Researcher: The target is a histidine kinase/HSP90-like ATPase domain-containing protein from a Flavobacteriales bacterium: MADFSDSSVLKRLEDILKATSLAEGYYKDESKTIFSFVGLLSNELIQEIVREVESKLIDKGLKKSTVKRTFTILIEGLQNAYIHGLQSDEGKYLGLLVSNLGEQVHIQILGITDKKNFEKVSELVKDLNSMTPKELKAHYIDVMTNGKMSAKGGAGLGLITMALKSNAGIVLEHHELSDSRLVISSRLKA

The starting design is a 63-residue minibinder: MVDLDDKDELLDLVKRYLRDSGMPVNLDNVRDVEVEDVDEEENMVFLKYRVDDEIWRSDILLQ

Predicted complex (target, then binder):
């Protein structure tokens, strides 16, 4: 039995995003928050989010490369959440915080998962975070050439792409929701 | 080397990307692949396509 009530999950996601903004020192600073969302994910929402974030970052005068890295991280991360996120009766929950601090964009993506999937993703992220950019590209090409993620992989090319576009790897965290469900938090910097 | 003017090669590229990304989609339902941007410095191509009735985008590293 899922331990999801719509209001409690939304509140939990909001609290996690708030905690990040507090820890990074910009809570309630409208000038640093590019986009914030808690709710149900759809493919249409993904496309809308990415266009809005891109527009806002361009308007703030960020480097083209930073805008493009952010765009790629969001596309791959949100599409992955849309496909692989745990389904509730209402749909798939998303939390998203995109902030601009100095010359960097900070991205936090929240989704709902179970312990087994979190452990799998955690091992994959650990492996990717240990790789240099050259190693990441070689790994990506190897997957595309041989047509097979290893049985231990399952991360897919999207996760490798996010790691490639991040300046500081992928910071993966989790928060318990119930005995069987977790909030998975992915934080990246572009 | 992928020919970015060849729609069959683009379609094949997207299908391989989706398969290797672990996306549980029916690859026969991928269609309408378009190039939206090319990043020559990073050797990547931004592709827009449809899976069933939904628009998808991927940033794909070229070999």
């Amino acid at each position: 039995m899922a331990d999801f009530s719509d209001s409690s999950v939304l509140k939990r996601l909001e609290d996690i995003l708030k905690a990040t903004s507090l820890a990074e020192g910009y809570y309630k600073d409208e000038s640093k928050t590019i986009f914030s969302f808690v709710g149900l994910l759809s493919n249409e929402l993904i496309q809308e989010i990415v266009r809005e974030v891109e527009s806002k970052l361009i308007d703030k005068g960020l480097k083209k490369s930073t805008v493009k890295r952010t765009f790629t991280i969001l596309i791959e991360g949100l599409q992955n959440a849309y496909i692989h996120g745990l389904q509730s009766d209402e749909g798939k929950y998303l939390g998203l915080l995109v902030s601009n601090l100095g010359e960097q964009v900070h991205i936090q993506i929240l989704g709902i998962t179970d312990k087994k999937n979190f452990e799998k993703v955690s091992e994959l992220v650990k492996d990717l975070n240990s790789m240099t950019p050259k190693e990441l590209k070689a790994h990506y090409i190897d997957v595309m050439t041989n047509g097979k993620m290893s049985a231990k992989g399952g991360a897919g090319l999207g996760l490798i792409t996010m790691a490639l576009k991040s300046n500081a790897g992928i910071v993966l965290e989790h928060h318990e929701l119930s005995d069987s469900r977790l909030v998975i938090s992915s934080r990246l910097k572009a | 080397m992928v020919d970015l003017d060849d729609k069959d090669e683009l379609l094949d590229l997207v299908k391989r990307y989706l398969r290797d990304s672990g996306m549980p989609v029916n690859l026969d339902n991928v269609r309408d692949v378009e190039v939206e941007d090319v990043d020559e410095e990073e050797n990547m191509v931004f592709l827009k396509y449809r899976v069933d009735d939904e628009i998808w985008r991927s940033d794909i590293l070229l070999q």

Where does it sit?

Modeller: On a mostly helical surface. The binder's third strand runs past the target's Asn43, Gln79 and Glu76 toward Tyr140, while its first helix meets the target's Val143, Met144 and Leu157. Every structure here, and every gain, loss or tie, is a computational estimate rather than a measurement.

Researcher: Does combining threonine in place of Ser21, glutamate in place of Asp39, asparagine in place of Asp59 and tryptophan in place of Leu61 hurt binding?

Modeller: Yes, it is predicted to hurt. Asn59 loses the aspartate's hydrogen bonds to the target's Thr72 and Glu76, and bulky Trp61 trades the target's Ile141 for Thr161, Leu164 and Lys165. Thr21 gains a backbone hydrogen bond and Glu39 keeps its salt bridge. No single replacement can be blamed.

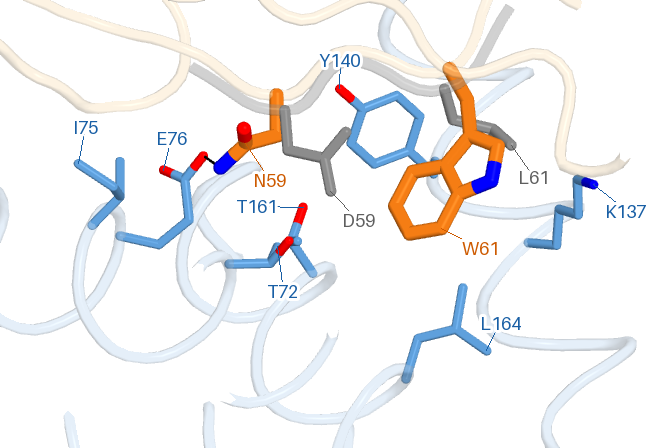
Tryptophan in place of Leu61 and asparagine in place of Asp59 near target Thr72, Glu76 and Tyr140, with old side chains gray, new ones orange and target residues blue. Dashes in these pictures mark polar contacts in a single prediction; a bond that most other predictions lack is treated as absent in the text.

Researcher: Tell me whether the variant with tryptophan in place of Met23 and phenylalanine in place of Trp56 gains or loses affinity.

Modeller: It gains predicted affinity and becomes the best design so far. Both old side chains lay against the target's Ile83. Now Trp23, in a loop, also reaches the target's Gln79, and Phe56, on the third strand, adds its Asn43, Gln79 and Tyr82. The rings may cover this patch better together.

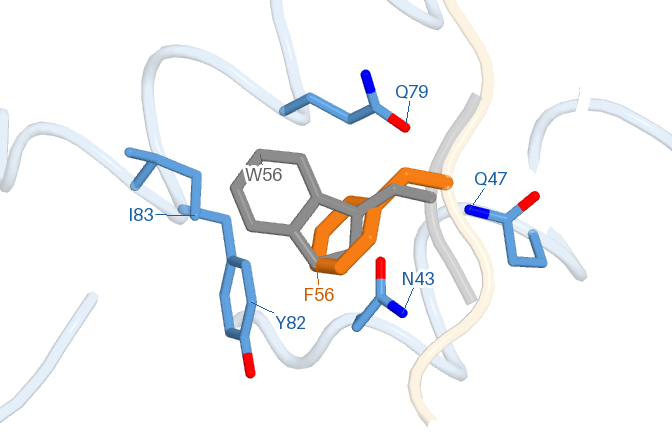
Phenylalanine in place of Trp56, with target Asn43, Gln79, Tyr82 and Ile83.

Researcher: Before I put leucine in place of Ile55 on the order sheet, does it hurt binding?

Modeller: No, the prediction is essentially neutral, so Ile55 stays. This strand position hydrogen-bonds to the target's Asn43 through its backbone, which leucine does equally well.

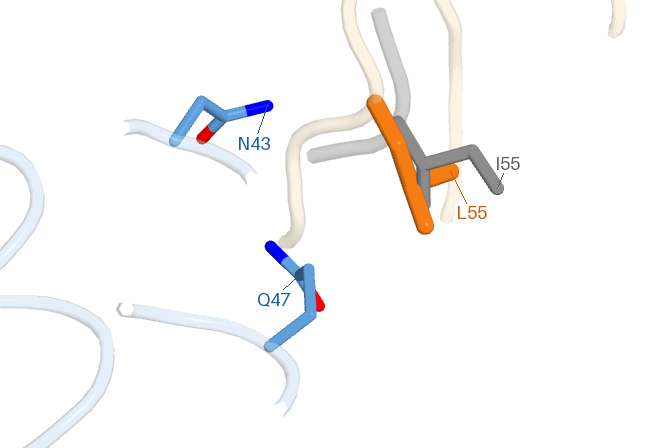
Leucine in place of Ile55, with target Asn43 and Gln47.

Researcher: Evaluate aspartate in place of Leu13, phenylalanine in place of Asp39, methionine in place of Ile55 and threonine in place of Gln63, together.

Modeller: That variant probably underperforms the best design so far. Thr63 still touches the target's Thr145 but loses the hydrogen bond to it, Met55 adds contact with the target's Gln47, and neither Asp13 nor Phe39 engages steadily. Charge at position 13 might unsettle the binder's helix, but nothing isolates that.

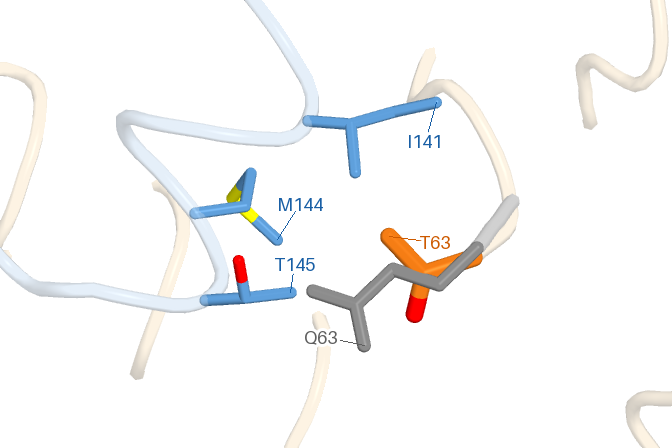
Threonine in place of Gln63, with target Ile141, Met144 and Thr145.

Researcher: Tighter or looser binding with arginine in place of Phe56?

Modeller: Looser, by prediction. Arginine only grazes the site and leaves the target's Tyr82 and Ile83, while the binder's Glu54 also loses Tyr82. A flexible, charged chain seems a poor substitute for a flat, nonpolar ring.

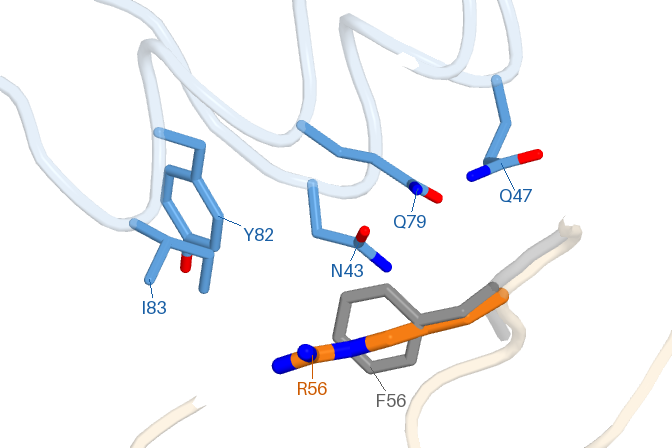
Arginine in place of Phe56, with target Asn43, Gln79, Tyr82 and Ile83.

Researcher: Does threonine in place of Gly22 hurt binding?

Modeller: No, predicted binding is essentially unchanged, and Gly22 stays. Where the loop glycine made little contact, threonine hydrogen-bonds to the target's His84 and touches its Gly153. But the binder's Ser21 loses its own bond to His84, so the changes may cancel.

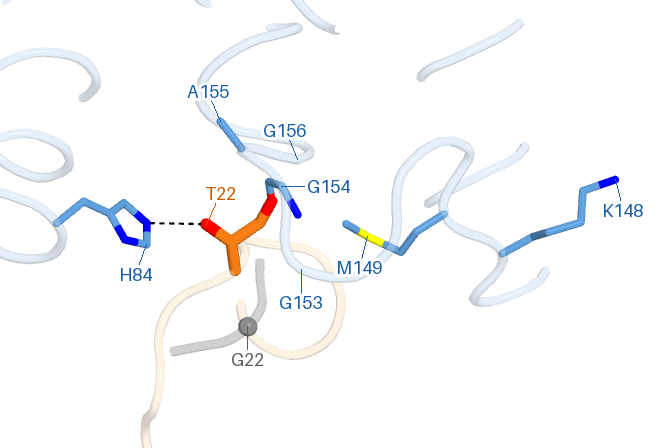
Threonine in place of Gly22, with target His84, Gly153 and Gly154.

Researcher: Tell me whether isoleucine in place of Arg57 gains or loses affinity.

Modeller: It gains in the prediction and is carried forward. The contacts don't explain why: the backbone bond to the target's Gln79 remains, but arginine's contacts with its Gln47, Phe71 and Ile75 go. Possibly a branched, nonpolar residue suits both the strand and that greasy neighbourhood.

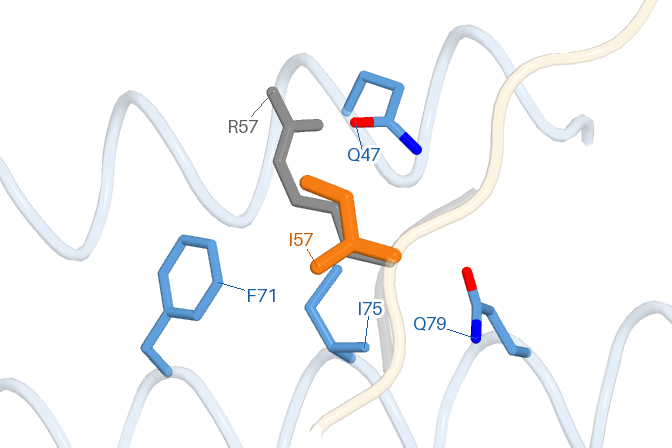
Isoleucine in place of Arg57, with target Gln47, Phe71, Ile75 and Gln79.

Researcher: Before I order valine in place of Arg16, tryptophan in place of Asp20, histidine in place of Phe46 and methionine in place of Leu61, does that set hurt?

Modeller: Yes, binding is expected to suffer. Each position keeps its partners, and Trp20 even adds the target's Gly147 and a backbone bond to its Leu157. Elsewhere, though, the binder's Glu42 loses its salt bridge to the target's Lys137, and Ser21 and Met44 lose contacts too. The cause can't be singled out.

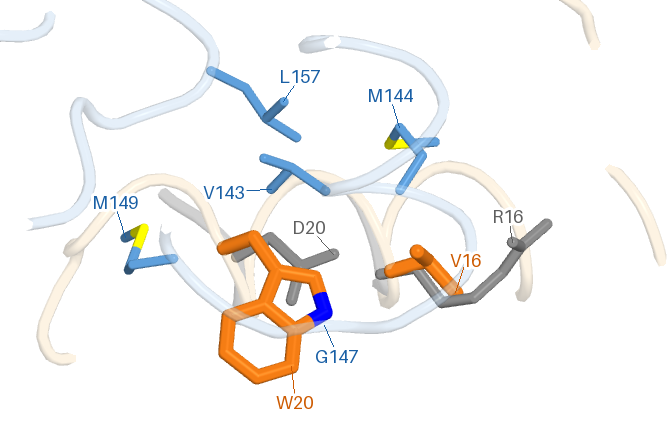
Tryptophan in place of Asp20 and valine in place of Arg16, with target Val143, Met144, Gly147 and Leu157.

Researcher: Evaluate phenylalanine in place of Met44.

Modeller: It probably matches the best design so far, which stands. Either residue on the second strand rests against the target's Lys165, whose long hydrocarbon stem presumably accepts both.

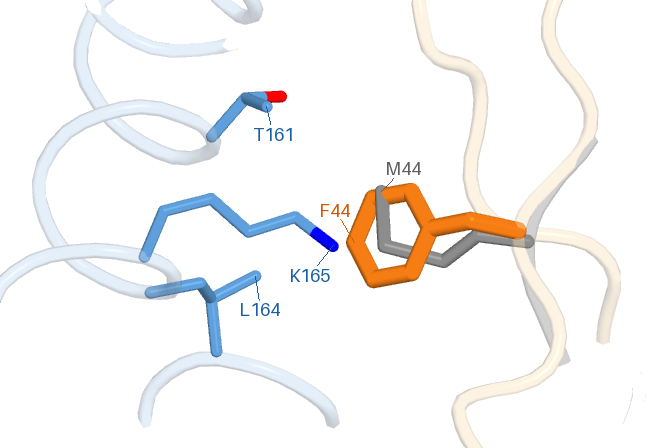
Phenylalanine in place of Met44, with target Thr161, Leu164 and Lys165.

Researcher: Tighter or looser with serine in place of Asp59?

Modeller: Neither, as modelled, so Asp59 stays. Serine gives up the target's Thr72 and a salt bridge to its Lys165, but keeps the backbone bond to its Glu76 and adds a side-chain bond there. The binder's Glu42 switches from the target's Lys137 to Lys165, perhaps compensating.

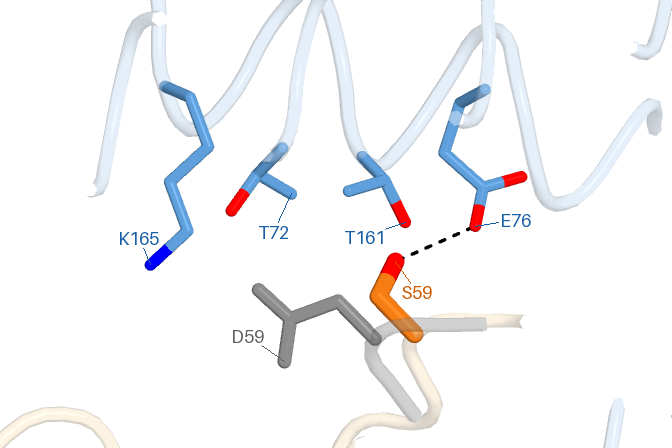
Serine in place of Asp59, with target Thr72, Glu76 and Lys165.

Researcher: Does glutamine in place of Arg16, with leucine in place of Phe56, hurt binding?

Modeller: Yes, the predicted loss is large. Gln16 keeps contact with the target's Met144 and adds a hydrogen bond, but Leu56 loses the ring's whole patch and merely brushes the target's Gln47. That makes leucine the likelier cause, suggesting that being nonpolar isn't enough here.

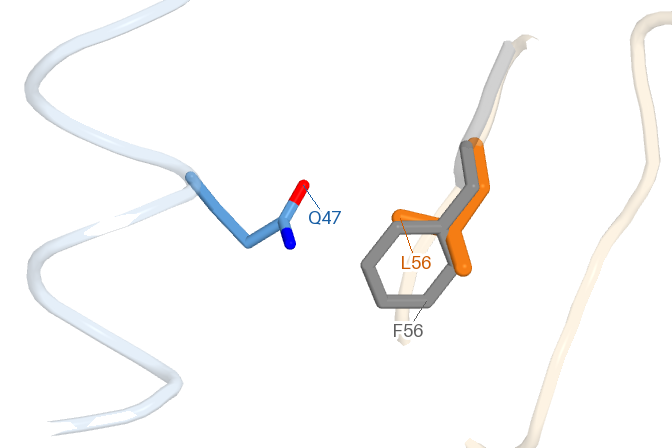
Leucine in place of Phe56 near target Gln47, with the old binder laid onto the new pose.

Researcher: Tell me whether isoleucine in place of Glu42 gains or loses affinity.

Modeller: It loses a great deal of predicted affinity. The loop glutamate forms a salt bridge with the target's Lys137, whereas isoleucine hardly reaches the target's Lys68 and Lys165. Among these lysines, the negative charge probably matters.

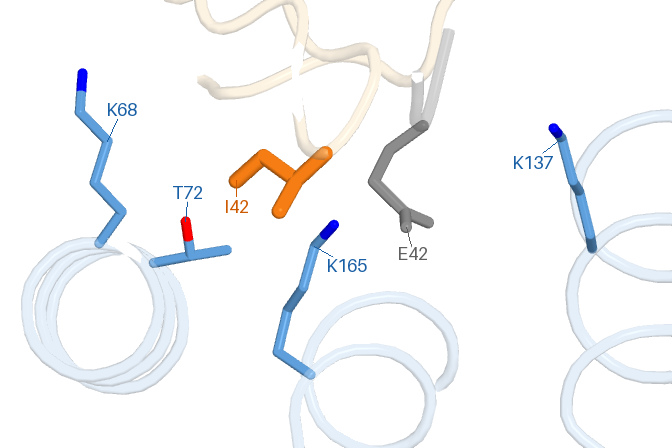
Isoleucine in place of Glu42, with target Lys68, Lys137 and Lys165.

Researcher: Before I order methionine in place of Trp23, does it hurt?

Modeller: Yes, badly, according to the prediction. Methionine keeps the target's Ile83 but loses its Gln79, while the binder's Phe56 loses the target's Tyr82 and Ser21 loses its His84. This reversal shows Trp23 matters in its own right, perhaps by bracing its neighbours.

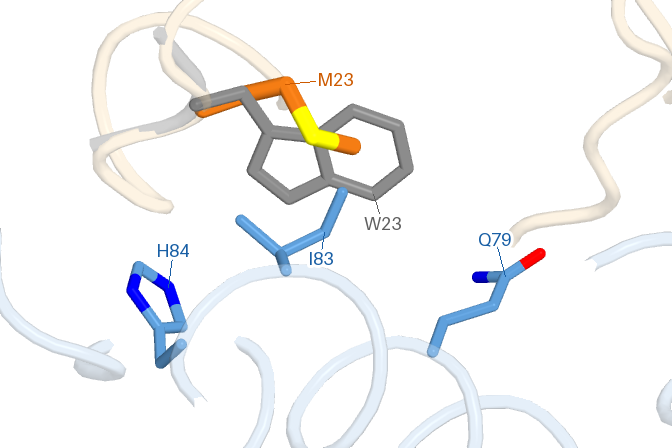
Methionine in place of Trp23, with target Gln79, Ile83 and His84.

Researcher: Evaluate leucine in place of Glu42.

Modeller: It probably underperforms the best design so far, though less severely than isoleucine. The bridge to the target's Lys137 is lost again. Leucine does lean on the target's Lys165, which also pairs with the binder's Asp39, and that may soften the loss.

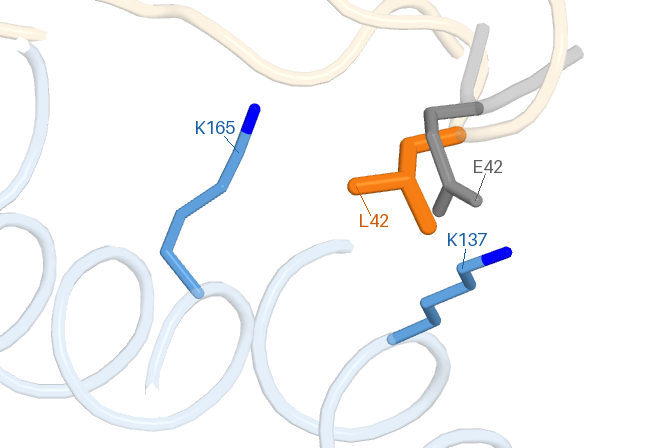
Leucine in place of Glu42, with target Lys137 and Lys165.

Researcher: Tighter or looser with glutamate in place of Ile55?

Modeller: Neither, in the prediction, so Ile55 remains. The backbone bond to the target's Asn43 survives even with a charged side chain, again suggesting that the main chain does the work.

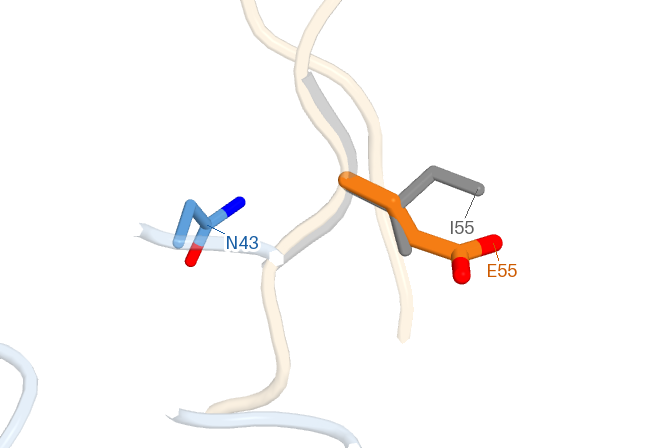
Glutamate in place of Ile55, with target Asn43.

Researcher: Does leucine in place of Asp20, with asparagine in place of Phe56, hurt binding?

Modeller: Yes, weaker binding is predicted. Leu20 trades the target's Leu157 for Met144 and Gly147. Small, polar Asn56 scarcely meets the target, and the binder's Glu54 again loses the target's Tyr82. Losing the ring could account for this, leaving leucine's effect unknown.

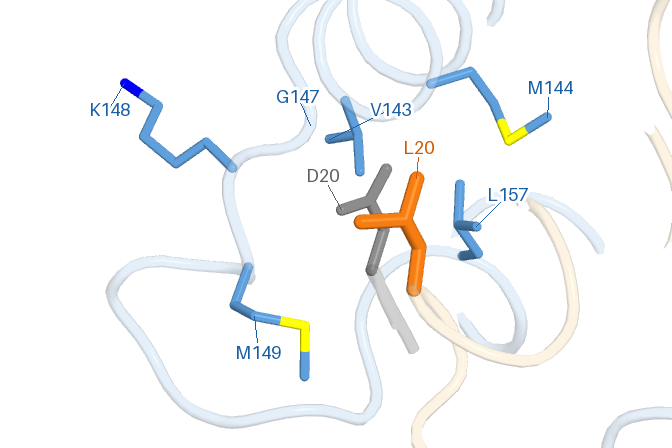
Leucine in place of Asp20, with target Val143, Met144, Gly147 and Leu157.

Researcher: Tell me whether glutamine in place of Asp20 gains or loses affinity.

Modeller: It gains computed affinity and becomes the best design so far. This helix position keeps the target's Val143 and Leu157, reaches its Met149, and now hydrogen-bonds to the Val143 backbone. Glutamine's longer, neutral amide can donate a hydrogen bond where aspartate cannot, which plausibly explains the gain.

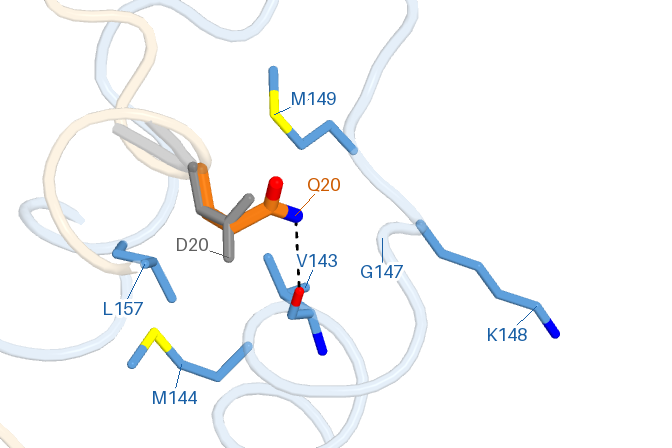
Glutamine in place of Asp20, with target Val143, Met149 and Leu157.

Researcher: Before I order phenylalanine in place of Met44, methionine in place of Phe46, isoleucine in place of Val51 and valine in place of Ile55, does that combination hurt?

Modeller: No, it is predicted to help, and all are kept. Phe44 and Met46 retain the target's Lys165 and Phe71 respectively, Ile51 makes no lasting contact, and Val55 adds a backbone bond to the target's Gln47. Phe44 alone was neutral earlier, and the credit can't be assigned.

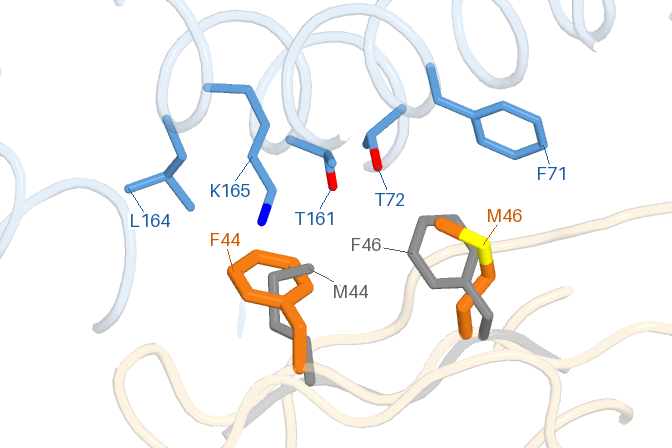
Phenylalanine in place of Met44 and methionine in place of Phe46, with target Phe71 and Lys165.

Researcher: Which design is best overall?

Modeller: That last variant, with a confidently modelled interface and far better predicted binding than the start: MVDLDDKDELLDLVKRYLRQSGWPVNLDNVRDVEVEDVDEEENFVMLKYRIDDEVFISDILLQ

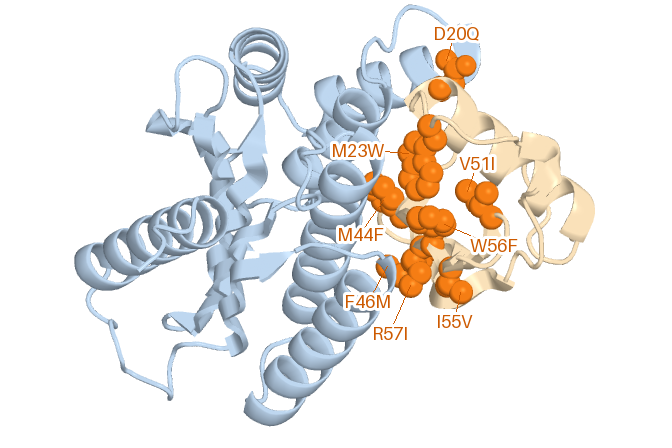
The final complex, with the target pale blue, the binder pale orange and side chains that differ from the start as orange spheres.

Researcher: What does this target want from a binder?

Modeller: The predictions favor aromatic rings over the target's Gln79, Tyr82 and Ile83, supplied by the binder's Trp23 and Phe56. They favor an acid at binder position 42 facing the target's Lys137, glutamine at 20 to bond with the target's Val143 backbone, and isoleucine over arginine at 57 beside the target's Phe71 and Ile75.

The binder's third strand carries backbone hydrogen bonds at 55, 57, 59 and 61, with Leu61 lying against the target's Tyr140 and Ile141. There is latitude at 55, and for serine at 59, threonine at 22 or either nonpolar residue tried at 44. The predictions argue against giving up the ring at 23 or 56, or putting an aliphatic residue at 42.